Student: The target is an Hsp20/alpha crystallin family protein from a Candidatus Bathyarchaeota archaeon.

Target sequence: MSRRWGVVEDVERMMEEMRRLFEEDFRRSRMRAMGCVEPLYNIVEKEDEIRISVDLPGVEKEDIKLTLHEDSLVVEGICKKETPTVRRLAGGRPLYYSVRIPLPTRVEEESARARYSNGILEVVLTKRKRGRRIPVE

Starting minibinder: EEITISSYLIVEKKDDRTLIIRDRKHERYELKLPEPLPDLSINHIVHIHQMDDKVWVDGMPLGDSELRKLDQ

A model of the two together, with the target as the first chain:
């Protein structure tokens, strides 16, 4: 089966997807051994930017660690609240959130902005331009 | 073109190719896979890519899936 792109680009995309899946399987196994919960998230890729939303219910802004790498966004959070849901999931320990979110394209790292409100972390990243036109005089 | 990647929680396994999943807003969907994925279980998270009319799941690079929102 082929995608809408050319044959060479389809193969390269498939190989990159396989690489990412392998890395995510290893990370998920480690998270289970440590008692971590993977938060749910959405990525919306637009023409010039990527918007990422991550659910971190019960986490205070100060307890969020957000790290941007070249090809991924790592989100960690510790929920210190004692709600019925947290007690059920964590068994009396703080609930720990951790996820590595693969980015669908390269971004300008200095453009990252993040806002947290009502248990939802929103991150906006500007896509990296493929090149720069050079005027001909 | 807008591309989305979303996390879903598996809440029910109807058969080897059909899952009931739930998104972040607690909306329920039926996901039909192009091939059986026997390693998926209830309470696992799947990541679904969408572009225009095409839907596919991480780990299934050779086939499109069908995603249908369930009422209520």
């Amino acid at each position: 089966m082929s995608r809408r792109w050319g044959v060479v680009e389809d193969v390269e995309r498939m190989m990159e997807e396989m690489r990412r899946l392998f890395e995510e399987d290893f990370r998920r196994s480690r998270m289970r051994a440590m008692g971590c919960v993977e938060p749910l998230y959405n990525i919306v890729e637009k023409e010039d930017e990527i918007r990422i939303s991550v659910d971190l219910p019960g986490v205070e802004k100060e307890d969020i660690k957000l790290t941007l790498h070249e090809d991924s966004l790592v989100v960690e959070g510790i929920c210190k609240k004692e709600t019925p849901t947290v007690r059920r999931l964590a068994g009396g320990r703080p609930l720990y959130y951790s996820v590595r979110i693969p980015l669908p394209t390269r971004v300008e790292e200095e453009s990252a902005r993040a806002r947290y409100s009502n248990g939802i972390l929103e991150v906006v990243l500007t896509k990296r331009k493929r090149g720069r036109r050079i005027p001909v005089e | 073109e807008e591309i989305t990647i979303s996390s879903y929680l598996i809440v029910e396994k109807k058969d080897d190719r059909t899952l009931i999943i739930r998104d972040r807003k607690h909306e329920r969907y039926e996901l039909k896979l192009p091939e059986p994925l026997p390693d998926l279980s209830i309470n696992h998270i799947v990541h679904i890519h969408q572009m225009d009319d095409k839907v596919w799941v991480d780990g299934m690079p050779l086939g499109d899936s069908e995603l249908r929102k369930l009422d209520q």

Tutor: All the structures and binding effects we discuss are computed predictions, not measurements.

Student: The first round is p.Ile3Glu, in the binder's first strand. Ile3 makes a backbone hydrogen bond with target Glu45. What happens?

Tutor: The mutation is predicted to diminish binding, and the variant cannot be placed reliably on the target. Glutamate could make the same backbone bond, so the cause may be its charge near Glu45 or its weaker preference for strands. Ile3 stays.

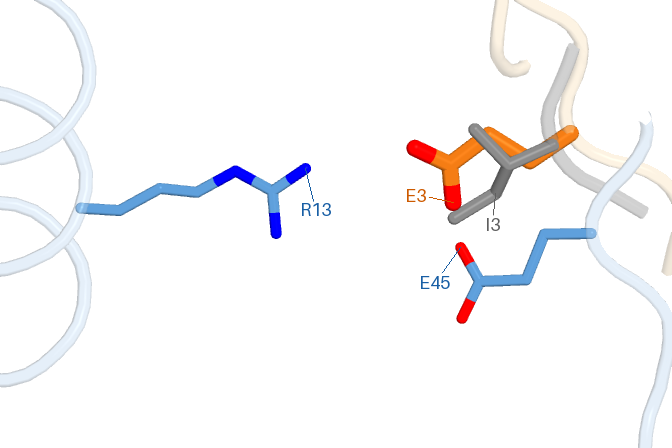
Binder p.Ile3Glu is overlaid on the earlier pose near target Arg13 and Glu45, with the old side chain gray, the new one orange and target residues blue. Only one of the repeated predictions is pictured each time, with dashes for its possible hydrogen bonds; a bond that most other predictions lack is treated as absent in the text.

Student: What about p.Thr4Ile? That neighboring threonine rests against target Val44.

Tutor: Predicted binding is about the same. The binder repositions, with Ile4 bonding to the backbone of target Ile43 and touching Ile43, Glu45 and Pro104. Both side chains are branched near the backbone and suit strands, which may explain the tie. The starting design is kept.

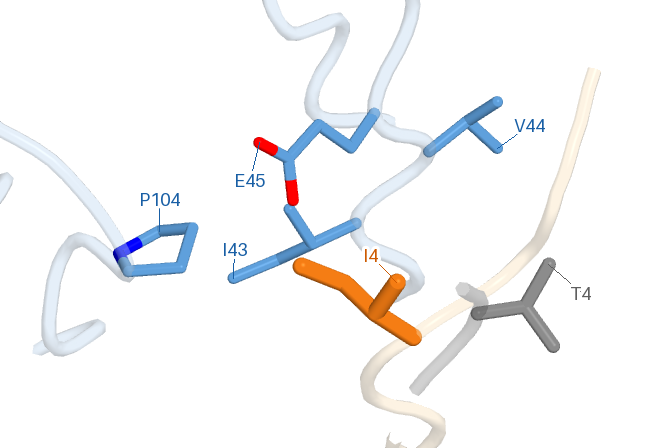
Binder p.Thr4Ile is shown with target Ile43, Val44, Glu45 and Pro104.

Student: Next come p.Ser6Tyr and p.Asp58Ser. Ser6, in the first strand, grazes target Tyr41 and Asn42, while Asp58, in a loop, has no lasting contact.

Tutor: The pair ranks worse and is dropped. No dependable complex emerges. Tyrosine might crowd the target's strand, but the two effects cannot be separated.

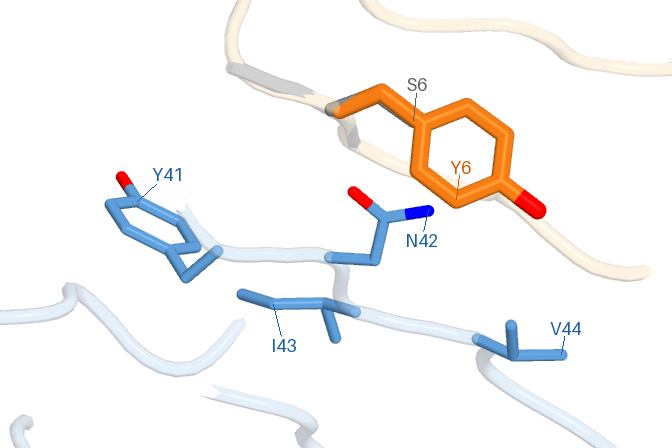
Binder p.Ser6Tyr is overlaid on the earlier pose beside target Tyr41, Asn42, Ile43 and Val44.

Student: How about p.Ile5Phe, p.Arg24Lys and p.His44Thr? Ile5 touches target Ile43 and bonds to its backbone. Arg24, in a loop, lies against target Leu40, Tyr41, Asn42 and Ser53 and forms a salt bridge with Asp55. His44, in the fourth strand, makes no consistent contact.

Tutor: This variant is predicted to bind worse, so none is kept. Its placement is uncertain. Phenylalanine may be too bulky within the strand pairing, or lysine may lack the flat group that lets arginine cover its patch.

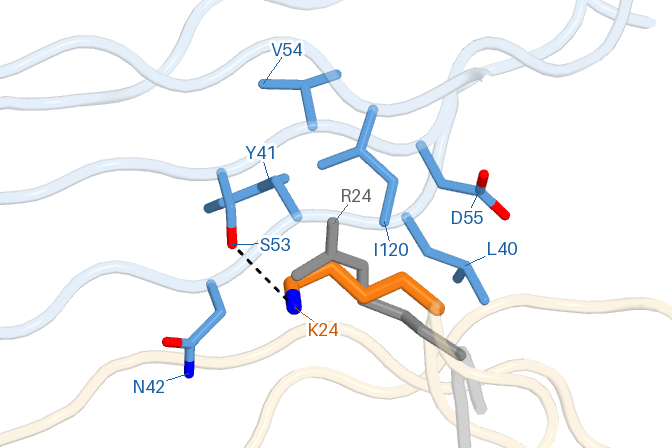
Binder p.Arg24Lys is shown with target Leu40, Tyr41, Asn42, Ser53, Asp55 and Ile120.

Student: And p.Leu62Phe, at a loop residue that only brushes target Met1?

Tutor: It is predicted to be harmless, though no help. The binder settles differently, and Phe62 finds no regular partner, suggesting that this position is peripheral. Leucine remains.

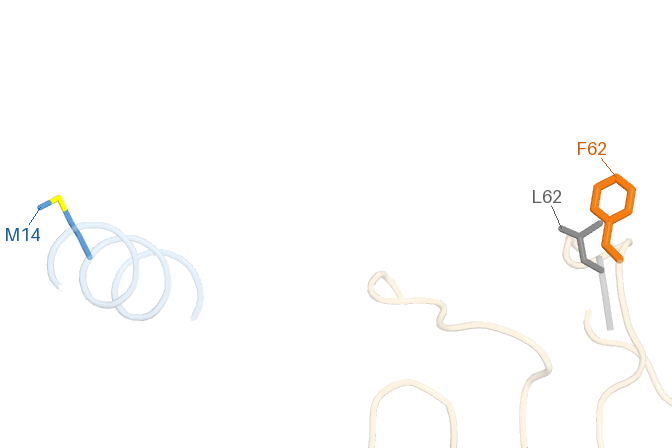
Binder p.Leu62Phe is shown near target Met14.

Student: Now p.Ile45Leu with p.Pro61Ala. Ile45, in the fourth strand, leans on target Glu38 and Leu40. Pro61 is a loop residue without a stable contact.

Tutor: Predicted binding is weaker, with no trustworthy arrangement, and we keep the starting design. Isoleucine's branching may suit the strand better, or losing proline may loosen the loop.

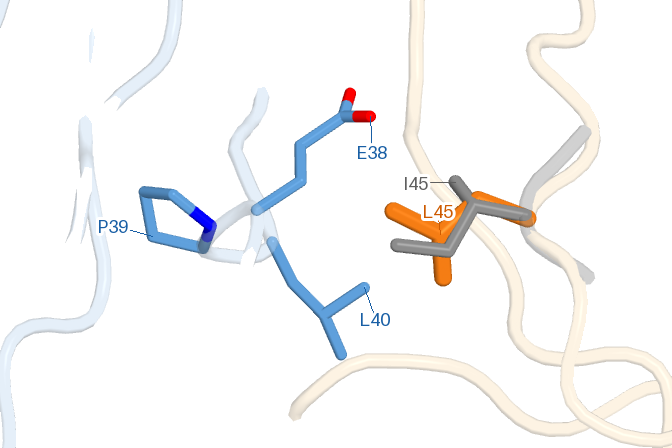
Binder p.Ile45Leu is overlaid on the earlier pose beside target Glu38, Pro39 and Leu40.

Student: What do p.Met51Gln and p.Asp52Met do? They sit where the fourth strand ends, and neither old residue holds on to the target.

Tutor: Together they are predicted to boost binding, giving a new best design so far. Gln51 only skims target Val7 and Val11, and Met52 has no settled contact, but the binder moves. Its Ile5 now meets target Met14 and Met18, and its Asn43 makes a backbone hydrogen bond to target Arg32. Binder Ser7 loses target Leu40, and binder His47 loses its bond to target Tyr41. The benefit seems indirect, perhaps from a better fit against the target's helix.

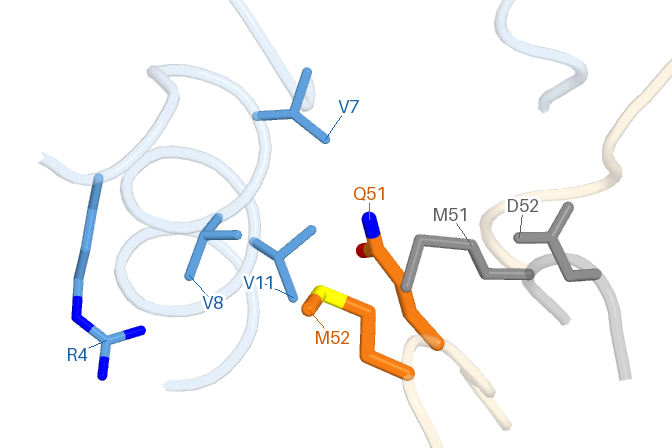
Binder p.Met51Gln and p.Asp52Met are shown with target Arg4, Val7, Val8 and Val11.

Student: On that design, the next round makes p.Ile45Gln, p.His49Tyr and p.Met60Ile. Ile45 still contacts target Glu38 and Leu40, His49 on the same strand touches target Val11 and Met15, and Met60, in a loop, has no firm partner.

Tutor: The combination ranks far worse and is discarded. There is no reliable complex to inspect. Polar glutamine may suit target Leu40 poorly, and tyrosine may crowd the helix, but neither is tested alone.

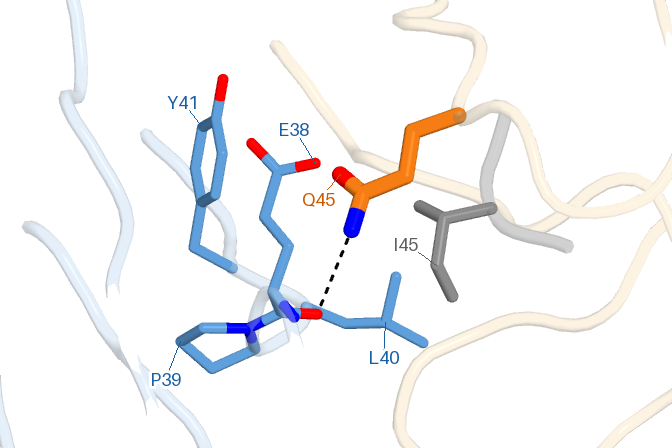
Binder p.Ile45Gln is shown with target Glu38, Pro39, Leu40 and Tyr41.

Student: What of p.Tyr8Met, p.Asp58Trp and p.Met60Val? Tyr8, in the first strand, grazes target Leu40, Asp58 now lies against target Phe22, and Met60 lacks a steady partner.

Tutor: They are predicted to be harmful together and are left behind. The binding geometry becomes uncertain. Tryptophan could be too large beside target Phe22, or Tyr8 could be supporting the binder's fold.

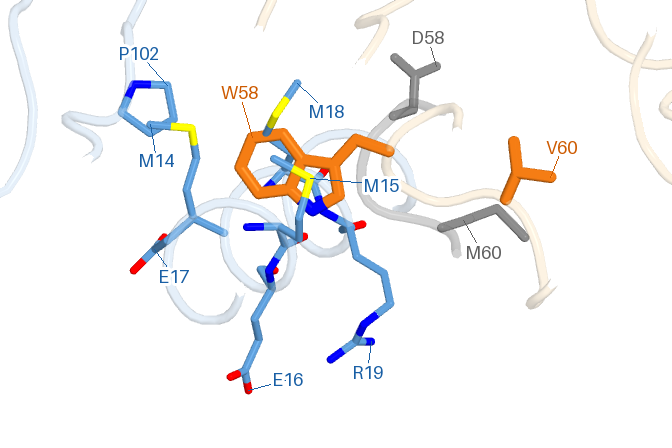
Binder p.Asp58Trp and p.Met60Val are overlaid on the earlier pose near target Met14, Met15, Met18, Arg19 and Pro102.

Student: Then p.Glu1Gln and p.Leu40Met. Glu1, at the binder's tip, has no lasting contact, and its loop residue Leu40 just reaches target Phe22.

Tutor: The rank is essentially unchanged, so neither is adopted. Neither new residue engages the target consistently. As the binder adjusts, its Ile5, Asn43 and Trp56 lose target Met14, Arg32 and Val11, respectively. The contacts don't explain why that costs so little.

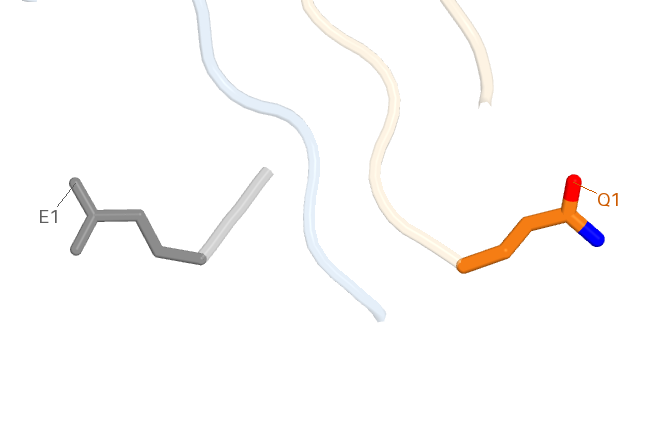
Binder p.Glu1Gln is shown with the old binder overlaid on the new pose, and no target residue close enough to draw.

Student: How do p.Tyr8Phe and p.Asp58Ile fare, given Tyr8's light touch on target Leu40 and Asp58's contact with target Phe22?

Tutor: The pair is predicted to diminish binding and is set aside. No convincing placement is found. Isoleucine looks like a reasonable partner for an aromatic ring, but its branching may strain the loop, or Tyr8's hydroxyl may matter.

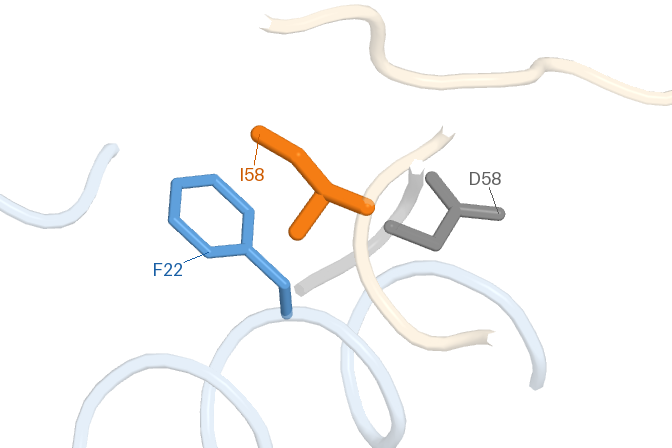
Binder p.Asp58Ile is shown with target Phe22.

Student: Next is p.Trp56Phe with p.Asp58Trp. Trp56, in the fifth strand, covers target Val11 and Met15, and Asp58 sits against target Phe22.

Tutor: Predicted binding is much weaker, and both are rejected. The complex is too uncertain to read. Phenylalanine probably covers less of the hydrophobic helix, although Trp58 has now appeared in two unfavorable combinations and could also be responsible.

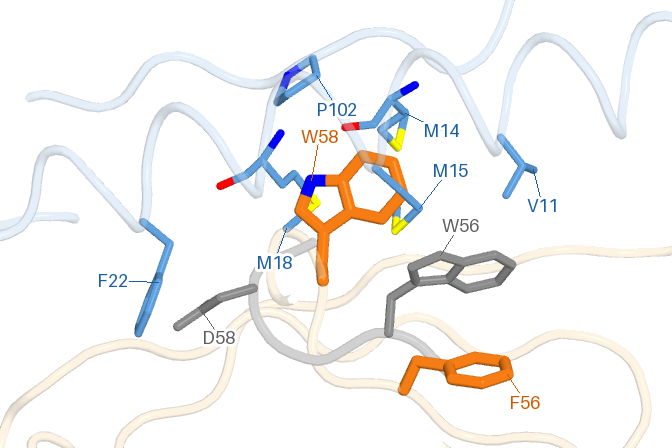
Binder p.Trp56Phe and p.Asp58Trp are overlaid on the earlier pose near target Val11, Met14, Met15, Met18 and Phe22.

Student: What about p.Leu40Tyr alone? That binder leucine makes only glancing contact with target Phe22.

Tutor: It is predicted to be neutral. Tyr40 does settle against the target's ring, but a contact at the rim may bury too little surface to matter. It isn't carried forward.

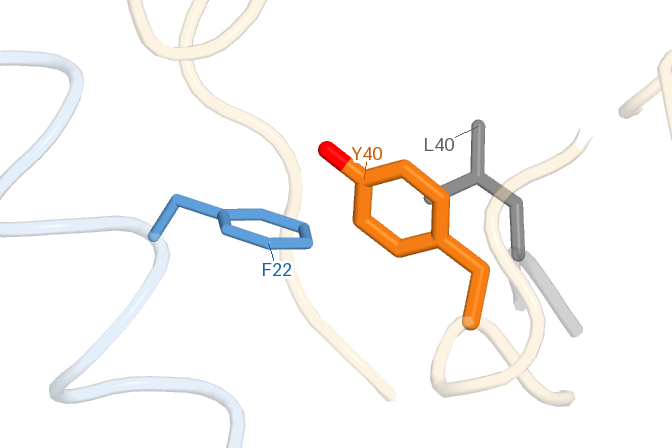
Binder p.Leu40Tyr is shown with target Phe22.

Student: Now p.Arg24Tyr. The arginine spans target Leu40, Tyr41, Asn42 and Ser53 and has that salt bridge to Asp55.

Tutor: This mutation is predicted to boost binding greatly, and the variant becomes the best design so far. Tyr24 keeps those contacts except Asp55 and also reaches target Ile120. Binder His26 now hydrogen bonds to target Asp55, and binder Ser6 touches and bonds to target Asn42, while binder His47 loses its bond to target Glu38. A rigid ring probably fits this partly hydrophobic surface better than a flexible, charged chain. With Asp55 finding another partner, the salt bridge appears dispensable.

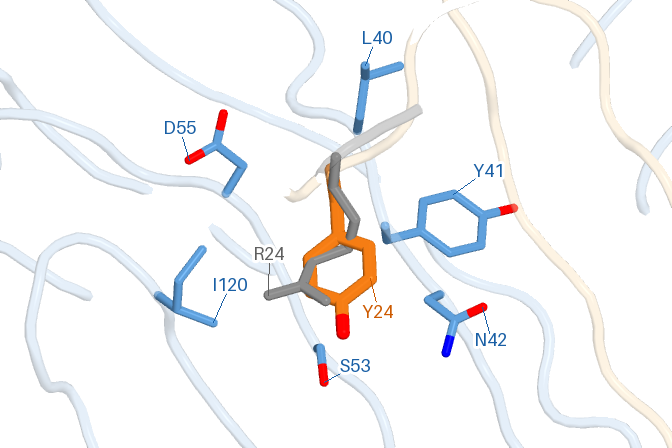
Binder p.Arg24Tyr is shown with target Leu40, Tyr41, Asn42, Ser53, Asp55 and Ile120.

Student: The next round combines p.Glu1Asp, p.Asn43Gln and p.Asp58Leu. All the old contacts are faint: Glu1 with target Arg4 and Glu45, Asn43 in the fourth strand with target Arg32, and Asp58 with target Arg19 and Phe22.

Tutor: This variant is predicted to bind better and takes over as the best design so far. The binder reseats itself, with Gln43 bonding backbone to backbone with target Arg30, Leu58 nestling against target Phe22, and Asp1 making no stable contact. Binder Glu2 gains target Val44, while binder His49 loses target Met15. Leucine may offer a hydrophobic surface without tryptophan's bulk or isoleucine's branching near the backbone, but the credit belongs to the set.

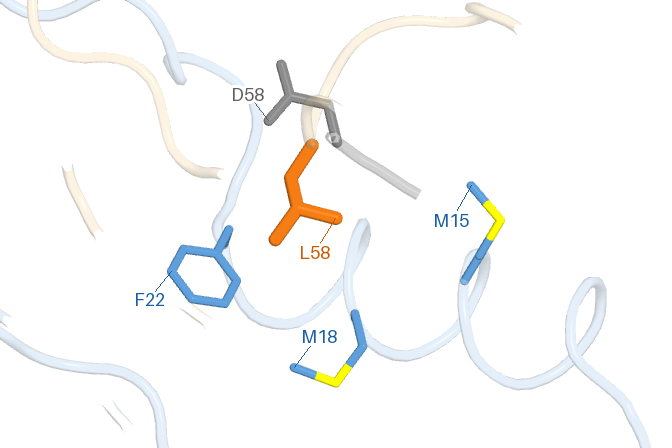
Binder p.Asp58Leu is shown with target Met15, Met18 and Phe22.

Student: What follows from p.Leu9Ile, p.Leu40Tyr and p.His49Asn? Leu9, in the first strand, contacts target Arg30 and Leu40. The binder's own Leu40 now has no regular partner, and His49 touches target Met14.

Tutor: They are predicted to be very harmful together and are not retained. In an altered orientation, Ile9 keeps target Leu40 but loses Arg30, Asn49 merely brushes target Met18, and Tyr40 finds no lasting contact. Since Tyr40 was neutral in an earlier design, lost packing at binder positions 9 and 49 seems the likelier cause.

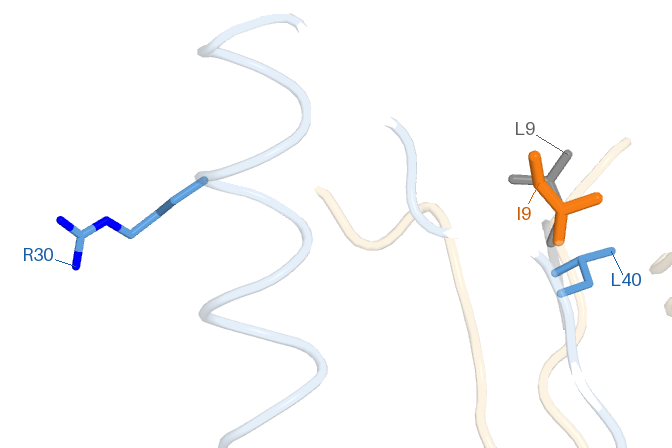
Binder p.Leu9Ile is shown with target Arg30 and Leu40.

Student: And p.Ser7Asn with p.Leu9Ile and p.Leu40Val? Ser7 touches target Tyr41 and bonds to its backbone through both backbone and side chain. Leu9 reaches target Arg30 and Leu40, and binder Leu40 has no fixed contact.

Tutor: This set ranks much worse and is dropped. Asn7 keeps the Tyr41 interactions, touches target Leu40, and adds hydrogen bonds to target Glu38 and the Pro39 backbone. But the binder moves: Ile9 again misses target Arg30, Ile45 loses target Leu40, and His47 comes off target Tyr41. Val40 stays unengaged. The extra bonds apparently cannot repay the lost packing. Ile9 is a suspect in both rounds, though never isolated.

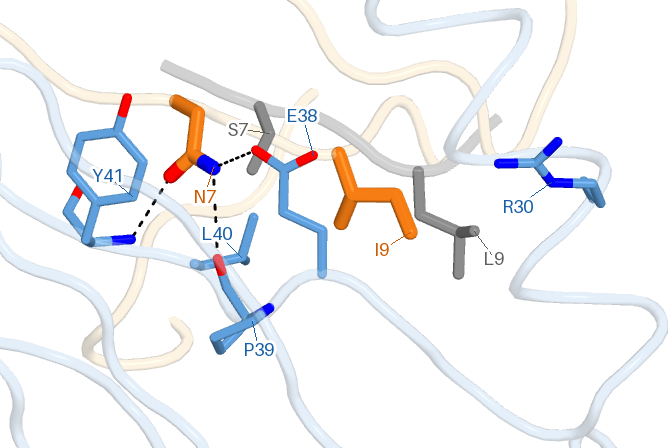
Binder p.Ser7Asn and p.Leu9Ile are shown with target Arg30, Glu38, Pro39, Leu40 and Tyr41.

Student: How about p.Ser6Asn? Ser6 now touches target Asn42 and hydrogen bonds to it.

Tutor: Predicted binding hardly changes. Asn6 preserves both interactions, and binder Ile3 picks up target Met14. Either compact polar residue seems to serve, and serine stays.

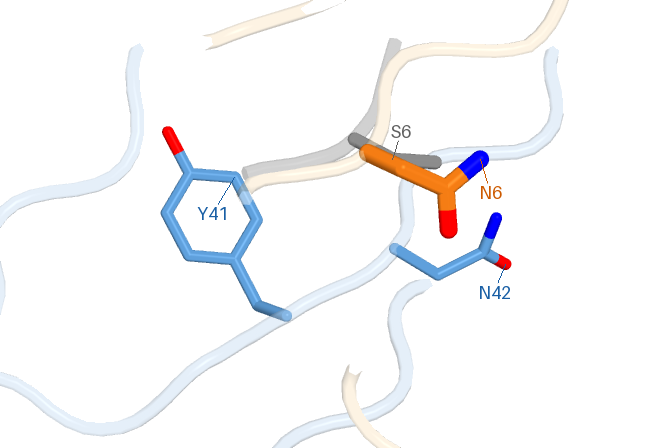
Binder p.Ser6Asn is shown with target Tyr41 and Asn42.

Student: Which design is best overall?

Tutor: The one carrying p.Glu1Asp, p.Arg24Tyr, p.Asn43Gln, p.Met51Gln, p.Asp52Met and p.Asp58Leu. It ranks far better than the start, and its interface is predicted with confidence.

Final sequence: DEITISSYLIVEKKDDRTLIIRDYKHERYELKLPEPLPDLSIQHIVHIHQQMDKVWVLGMPLGDSELRKLDQ

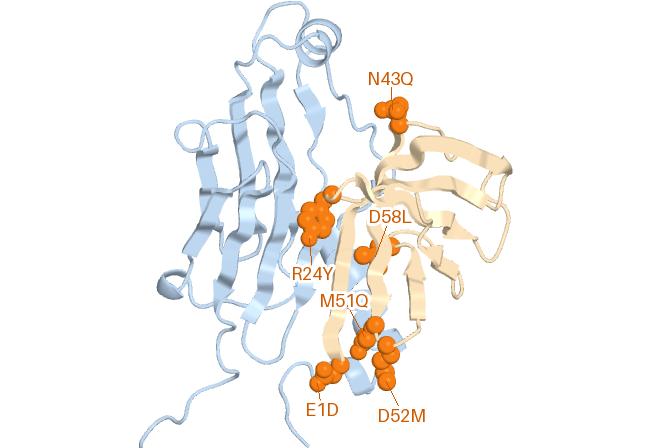
The whole final complex shows the target in pale blue and the binder in pale orange, with side chains that differ from the start as orange spheres.

Student: So what does this target want from a binder?

Tutor: The predictions favor a strand paired with the target's own, with binder Ile3, Ile5 and Ser7 making backbone bonds to target Glu45, Ile43 and Tyr41. Strand-friendly side chains suit binder positions 3 to 5, and a compact polar one at position 6 suits target Asn42.

The clearest preference is tyrosine at binder position 24, covering target Leu40, Tyr41, Asn42, Ser53 and Ile120, with binder His26 bonding to target Asp55. Binder Leu9 and Ile45 provide hydrophobic packing around target Leu40 and Arg30, with Gln43 bonding to the Arg30 backbone and His47 engaging Tyr41.

The target's hydrophobic Met14, Met15, Phe22 and Phe26 are met by rings or nonpolar chains: binder His49, Trp56, Leu58 and Met60, respectively.

The predictions argue against glutamate at binder position 3. Less certainly, because these mutations came in groups, they disfavor bulky rings at 5, 6 and 58, a smaller ring at 56, and replacing Leu9, Ile45 or His49, even with similar residues.